The target was the thiamine-phosphate synthase ThiN domain-containing protein from Nitrososphaerota incertae sedis.

Target sequence: MMGLRHLRRPGLGRRGMSRSEAPWFGASRHVANAVLTAMKFDPRIRSAMNLRYDKRLIEAAEKLGWTVSFYDRREEPEEIKRLEGRTVPWGIEVAVRRVGGRVPDLVYHLGDWGKEPMTLVFGRDSMDVVDKVRRLVAEASR

Starting antibody Fv, with VH and VL each numbered sequentially from its first residue: VH: EVQLQQSGPELVKPGASVKVSCKASGYTFTDDDIYWVKQNHGESLEWIAYIQPRADLTFYNQKFQGKATVTLDKSSSTAFMHLNSLTSEDSAVYYCARKSGRHFFWGQGTLVTVSA VL: QAVVTQESALTTSPGETVTLTCRSSTGTGAALQFANWVQEKPDHLFSGLIGVYSSRAPGVPARFSGSLTGDKAVLTITGAQTEDEAIYFCALTIGNELVFGGGTKLTVL

A model of the two together, with the target as the first chain:
Amino acid sequence: MMGLRHLRRPGLGRRGMSRSEAPWFGASRHVANAVLTAMKFDPRIRSAMNLRYDKRLIEAAEKLGWTVSFYDRREEPEEIKRLEGRTVPWGIEVAVRRVGGRVPDLVYHLGDWGKEPMTLVFGRDSMDVVDKVRRLVAEASR
Amino acid sequence: EVQLQQSGPELVKPGASVKVSCKASGYTFTDDDIYWVKQNHGESLEWIAYIQPRADLTFYNQKFQGKATVTLDKSSSTAFMHLNSLTSEDSAVYYCARKSGRHFFWGQGTLVTVSA
Amino acid sequence: QAVVTQESALTTSPGETVTLTCRSSTGTGAALQFANWVQEKPDHLFSGLIGVYSSRAPGVPARFSGSLTGDKAVLTITGAQTEDEAIYFCALTIGNELVFGGGTKLTVL
């Protein structure tokens, strides 16, 4: 975990992803915790990418036939809220259970007061996630 | 605490449309999720739709796609549900409910009666 | 489509402890963590009692409590009162859908 960098999250823009930024894969504690949690339900899922939230990404995922789920931080139990680092594992478990125990292709979260929603795309490895994000962004840009 | 006031009863003819409103009372406006629910003849409850304002998404029960359209006007703190092409099967009490944090707060219901 | 199952009717007496249950036909025990309990009193008066399976809404009497047991969400009324006579619905969020049970008519004699 040493060497984690905070990278600008990829998102919708002119003609795709920003060329000044590399996609970030599993480097943040957030994304790492999300993948570790997802692996409890499907050990083949080993990578994820965090994207800036945009409803067009959710709509695109549905058009692509992806499994989409979410979690709402306002529903987080107080005992979990008081413990640092527990929100993402809790939220991913919630999102997986919401769709019947299957790891979704995409999970978004409904922020707490003052926080913006975010979007996680899961895949088997980093190349799989990059390919999925390319398809997602292409569909959302149409 | 958010309080919900729904529009009054509607008596309409088959084929007409109706718009039910659901206004939050008080001074606090939030981005609460808004749910619409149908109660048939004082019996079972059916979910119609909900709006997630924080995500700018709306979800419909497939049964009500094409029948119901739900919208939110944040400036007036009012949610709306429009029902089109009414038939006797649409006669029911309709509720809005706001999910604030972990809890739902229900409006008082709007009776819609479709009669020739 | 998922089915949410509740007892159709229960009878209790003032002062007794009564439990109402809620199960999903297709959900795991995990889906029950979003259970909501709603009370319907006469004249279609709906009040949210419990959210996120155990969180009591503001103003709800402490005799109402929610929990999970095995594959069920449970609403417990400890020391039932005559005004608790009502219909109690359980609602679960499954995927992007809100699914209601058929409701339990509680009679307090």

Everything that follows, both the structures and the verdicts on binding, was computed from models of the complex, and none of it was measured.

## Candidate 1: VH 31 and 55, VL 34

The swaps were VH aspartate 31 to tyrosine, VH alanine 55 to valine and VL phenylalanine 34 to glutamine. Together they came out ahead in the prediction, and all three entered the baseline. In CDR-H2, Ala55 had touched only target Tyr53. Val55 kept that contact and its backbone hydrogen bond, and added Tyr108, Leu110 and Pro117. In CDR-H1, Tyr31 gained a backbone hydrogen bond to target Arg74 and packed against Trp113. In CDR-L1, Gln34 gave up Phe34's packing on Val94. The larger nonpolar side chain at VH 55 probably suited its greasy surroundings, but the three swaps were not separated.

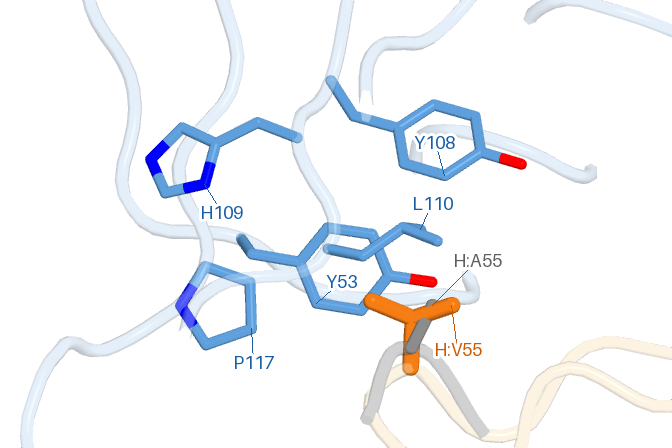
VH alanine 55 to valine beside target Tyr53, Tyr108, His109, Leu110 and Pro117, with the old side chain gray, the new one orange and the target blue. Here and below, any dashes link polar atoms that lie close in one sampled model; the description keeps to bonds found in a majority of the models.

## Candidate 2: VH 52 and 55

Two CDR-H2 swaps came next: VH glutamine 52 to isoleucine and VH valine 55 to alanine. The pair came out far behind the baseline, which stayed as it was. Gln52 had hydrogen-bonded to target Tyr108 and packed on Leu110; Ile52 kept only the packing. Ala55 fell back to Tyr53 alone. A nonpolar side chain cannot replace a hydrogen bond, and alanine offers less surface than valine, so both swaps may have contributed.

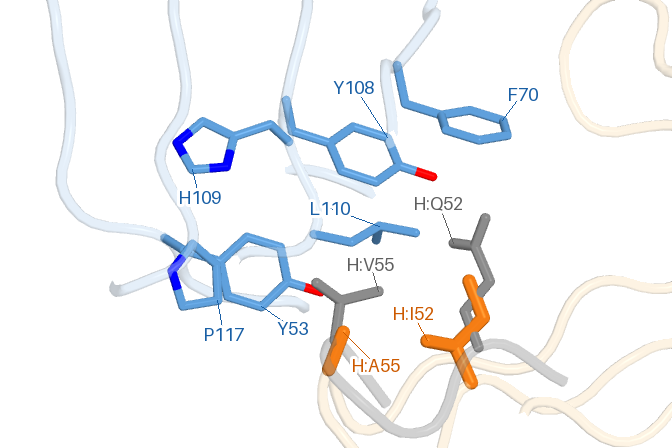
VH glutamine 52 to isoleucine and valine 55 to alanine, near target Tyr53, Phe70, Tyr108, His109, Leu110 and Pro117.

## Candidate 3: VH 55, 56 and 57

This candidate carried VH valine 55 to glycine, VH aspartate 56 to tyrosine and VH leucine 57 to lysine, all in CDR-H2. It was computed to be strongly unfavorable, and the baseline was kept. Val55 had its nonpolar cluster, Asp56 a salt bridge with target Lys55, and Leu57 packing on Lys55, Ile58 and Tyr108. The model gave no trustworthy placement for the new side chains, so their contacts cannot be read. One plausible factor is charge: the group removed an acid facing Lys55 and added a lysine nearby.

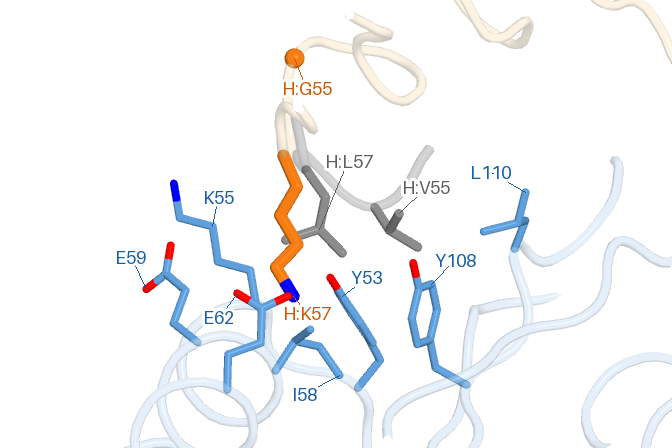
VH valine 55 to glycine and leucine 57 to lysine, laid onto the earlier design's pose near target Tyr53, Lys55, Ile58, Glu59, Glu62, Tyr108 and Leu110.

## Candidate 4: VH 101

A single CDR-H3 swap followed, VH glycine 101 to serine. It came out behind, and glycine stayed. Gly101 had made only glancing contact with target Asp72, Arg74 and Glu75. Ser101 packed on Arg74, but the neighboring VH Ser100 lost its hydrogen bond to that same arginine. The added side chain may have crowded Ser100 away from it.

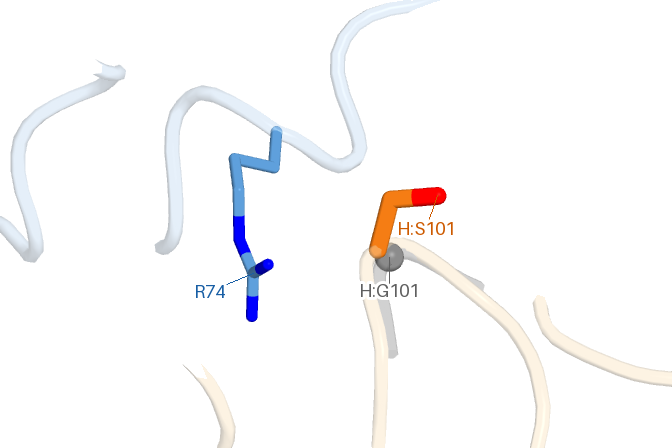
VH glycine 101 to serine beside target Arg74.

## Candidate 5: VL 57 and 94

Here the swaps were VL alanine 57 to leucine, in CDR-L2, and VL isoleucine 94 to glutamate, in CDR-L3. The pair was computed to be favorable, and both joined the baseline. The contacts explain little. Position 57 had no steady target contact before or after, and position 94 stayed at the edge of target Arg98. An acid near an arginine is a sensible match of charge, but that is only a possible reason, and leucine's share is unknown.

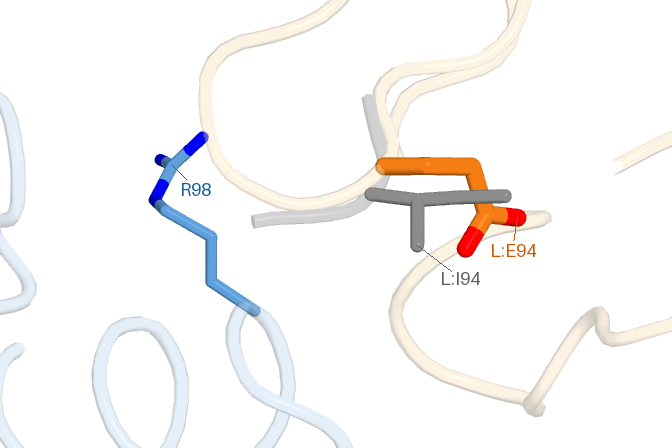
VL isoleucine 94 to glutamate near target Arg98.

## Candidate 6: VH 100, VL 53 and 95

This one combined VH serine 100 to tyrosine, VL tyrosine 53 to threonine and VL glycine 95 to phenylalanine. It came out behind the baseline, and none was kept. In CDR-H3, Tyr100 lost Ser100's hydrogen bond to target Arg74. In CDR-L2, Tyr53 had packed on Pro77 and Trp90 and hydrogen-bonded to Trp90; Thr53 held nothing steadily. In CDR-L3, Phe95 kept the backbone pairing with Arg98 and added packing on Val99 and Gly100. Those gains evidently did not offset the group's losses, perhaps because threonine lacks an aromatic ring.

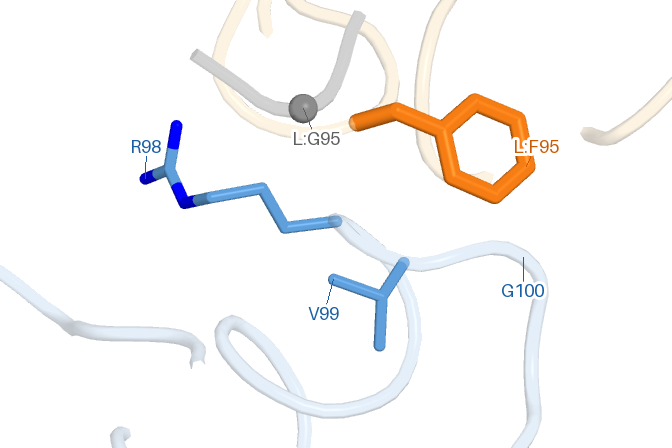
VL glycine 95 to phenylalanine near target Arg98, Val99 and Gly100.

## Candidate 7: VH 54

Only one residue changed, VH arginine 54 to serine in CDR-H2. The swap came out far behind, and arginine stayed. Arg54 had formed a salt bridge with target Asp72, packed on Leu110 and hydrogen-bonded to the backbone of Gly111, despite having Arg74 close by. The model did not place Ser54 reliably. Serine is short and uncharged, so it could not be expected to replace the salt bridge.

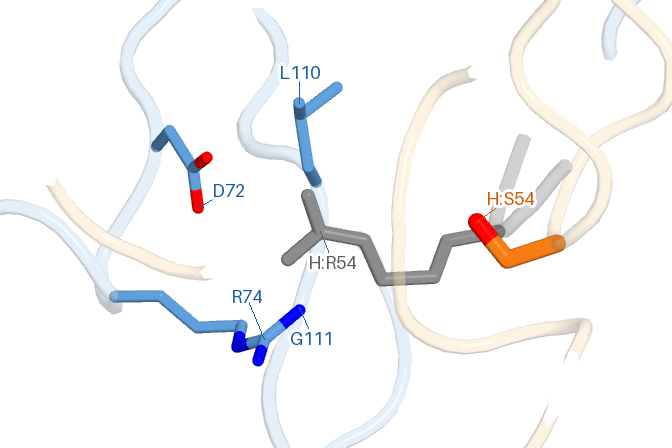
VH arginine 54 to serine, laid onto the earlier design's pose near target Asp72, Arg74, Leu110 and Gly111.

## Candidate 8: VH 31, VL 53 and 95

The three swaps were VH tyrosine 31 to leucine, VL tyrosine 53 to lysine and VL glycine 95 to alanine. As a group they were computed to be unfavorable, and the baseline was unchanged. Leu31 kept the backbone hydrogen bond to target Arg74 but lost the packing on Trp113. Lys53 lost Tyr53's contacts with Pro77 and Trp90, and Ala95 lost the backbone pairing with Arg98. Losing two aromatic side chains probably hurt, though the group cannot be divided.

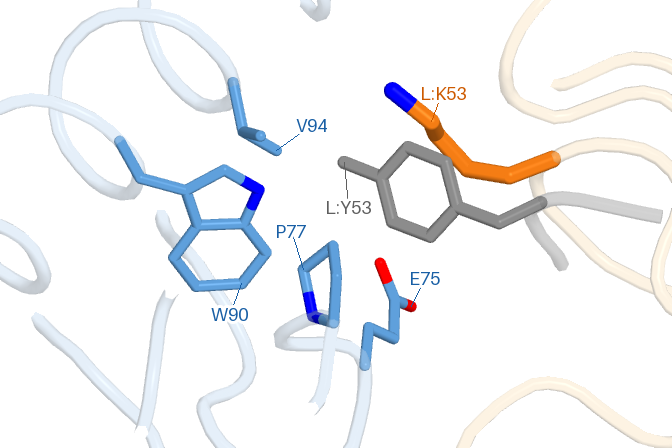
VL tyrosine 53 to lysine near target Glu75, Pro77, Trp90 and Val94.

## Candidate 9: VL 53

Now VL tyrosine 53 to serine stood alone. It came out behind, and tyrosine stayed. Ser53 made no steady target contact, whereas Tyr53 had met both Pro77 and Trp90. Elsewhere, VH Arg102 gained a salt bridge with target Glu78, and VH Lys99 packed on Glu75, without rescuing the prediction. Serine is probably too small to do the aromatic ring's work.

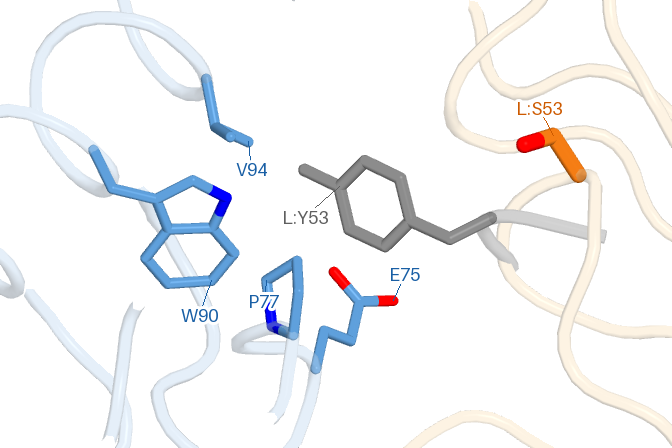
VL tyrosine 53 to serine near target Glu75, Pro77, Trp90 and Val94.

## Candidate 10: VH 33 and 57

The swaps were VH aspartate 33 to asparagine, in CDR-H1, and VH leucine 57 to phenylalanine, in CDR-H2. The pair came out far behind, so neither was kept. Asp33 had sat near target Asp72, a like charge that asparagine removed. Phe57 kept packing on Ile58 but lost Tyr108. Meanwhile VH Arg54 gave up its salt bridge with Asp72 for backbone hydrogen bonds to Asp112 and Lys115. That lost charge pairing may explain the drop, but which swap caused it is unclear.

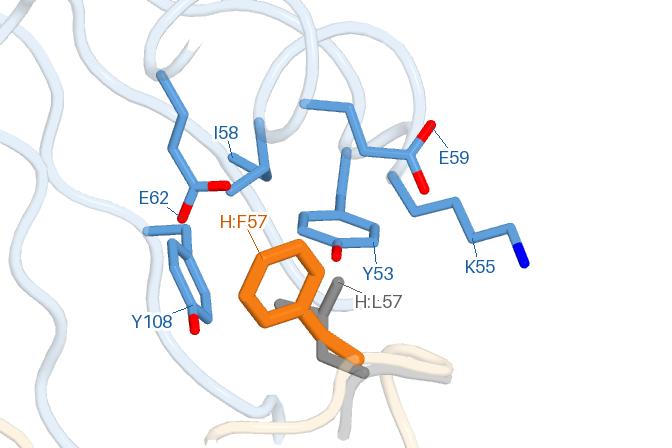
VH leucine 57 to phenylalanine near target Tyr53, Lys55, Ile58, Glu59, Glu62 and Tyr108.

## Candidate 11: VH 100, VL 93

This candidate paired VH serine 100 to glutamate with VL threonine 93 to proline. It was computed to be strongly unfavorable, and both were dropped. Ser100's hydrogen bond to target Arg74 disappeared, and Glu100 only grazed Lys55. Pro93 packed on Trp113, where Thr93 had been at the fringe of Arg98. The whole binding pose shifted, so the contacts do not isolate a cause.

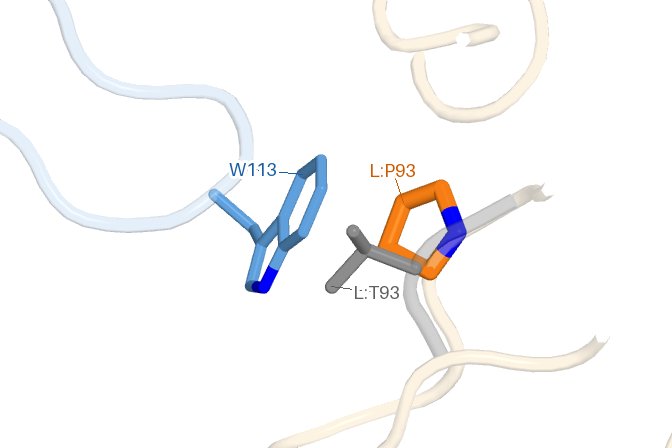
VL threonine 93 to proline near target Trp113, with the old binder laid onto the new pose.

## Candidate 12: VH 33 and 100, VL 95

Three swaps arrived together: VH aspartate 33 to glycine, VH serine 100 to alanine and VL glycine 95 to tyrosine. They came out far behind, and the baseline held. None of the new residues kept a steady target contact. Ser100's hydrogen bond to Arg74 and Gly95's backbone pairing with Arg98 were gone, as was VH Arg54's salt bridge with Asp72. The pose had shifted again, so no single swap can be blamed.

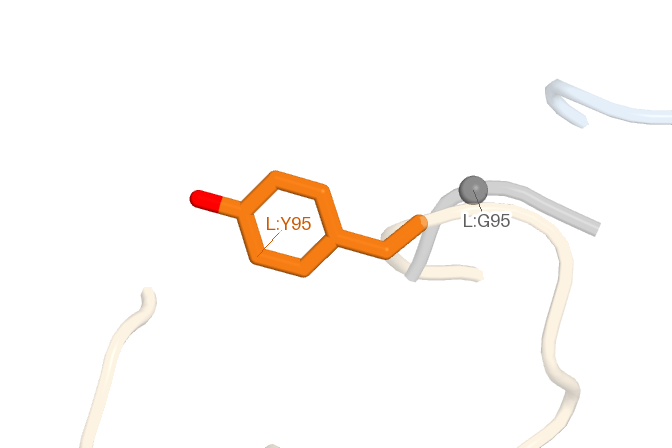
VL glycine 95 to tyrosine, with the old binder laid onto the new pose and no target residue close enough to be drawn.

## Candidate 13: VH 99

The one swap was VH lysine 99 to asparagine, in CDR-H3. It came out far behind, and lysine stayed. Lys99 had formed salt bridges with target Asp72 and Glu75. Asn99 made a backbone hydrogen bond to Arg74 instead, while Ser100 lost its own bond there. Asparagine carries no charge, which likely left the two acids poorly answered.

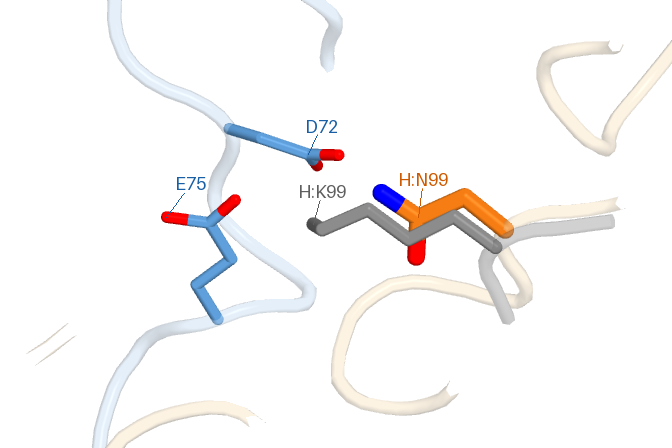
VH lysine 99 to asparagine near target Asp72 and Glu75.

## Candidate 14: VL 31

A lone CDR-L1 swap, VL alanine 31 to aspartate, was computed to be favorable and became part of the baseline. Ala31 had no steady target contact; Asp31 lay against target Arg97, while neighboring VL Ala30 lost its packing there. An acid beside an arginine is a natural charge match, which may account for the gain.

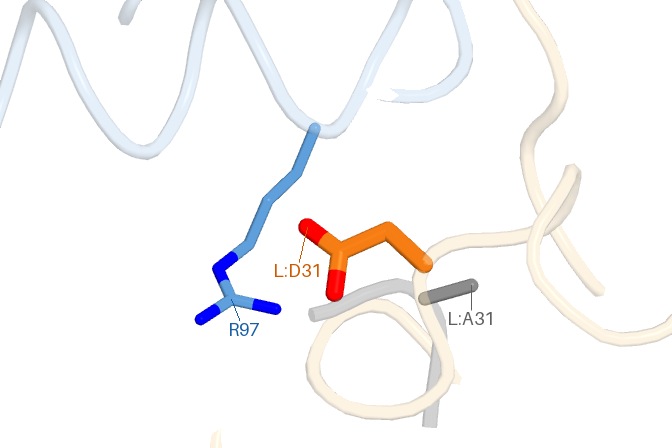
VL alanine 31 to aspartate beside target Arg97.

## Where the baseline ended

The overall best was candidate 14, carrying VH Tyr31 and Val55 with VL Asp31, Gln34, Leu57 and Glu94. It was predicted to be far ahead of the starting design.

Final design: VH: EVQLQQSGPELVKPGASVKVSCKASGYTFTYDDIYWVKQNHGESLEWIAYIQPRVDLTFYNQKFQGKATVTLDKSSSTAFMHLNSLTSEDSAVYYCARKSGRHFFWGQGTLVTVSA VL: QAVVTQESALTTSPGETVTLTCRSSTGTGADLQQANWVQEKPDHLFSGLIGVYSSRLPGVPARFSGSLTGDKAVLTITGAQTEDEAIYFCALTEGNELVFGGGTKLTVL

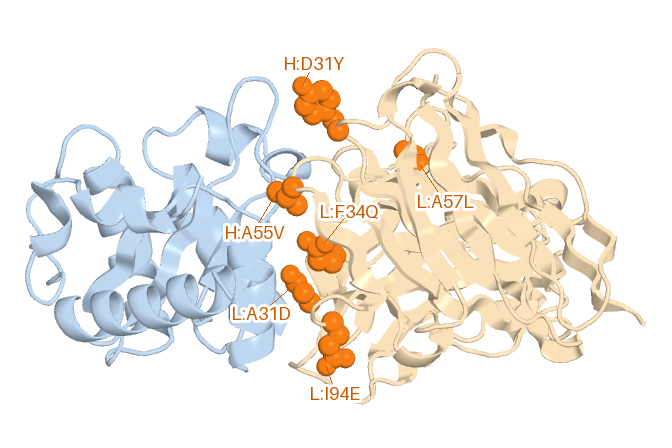
The whole final complex, target pale blue and binder pale orange, with the side chains that differ from the start as orange spheres.

## What this target wants from a binder

The predictions favor answering the target's charges. The clearest evidence comes from single swaps: VH Arg54 and Lys99 should stay basic opposite Asp72 and its acidic surroundings, and VL 31 gained from an acid near Arg97. VL 53 favors tyrosine against Pro77 and Trp90; serine alone fell behind, as did groups containing threonine or lysine. VH 101 favors glycine over serine.

Other lessons are less certain because swaps came together. VH 55 appears to want valine's nonpolar bulk, with Gln52, Asp56 and Leu57 kept around it. VH Ser100 and VL Gly95 are best left alone, since every group that changed them fell behind. The same holds for VH Asp33, despite its like charge near Asp72. What the predictions advise against is trimming the basic side chains, shrinking VL Tyr53, or assuming that a new contact repays a lost one.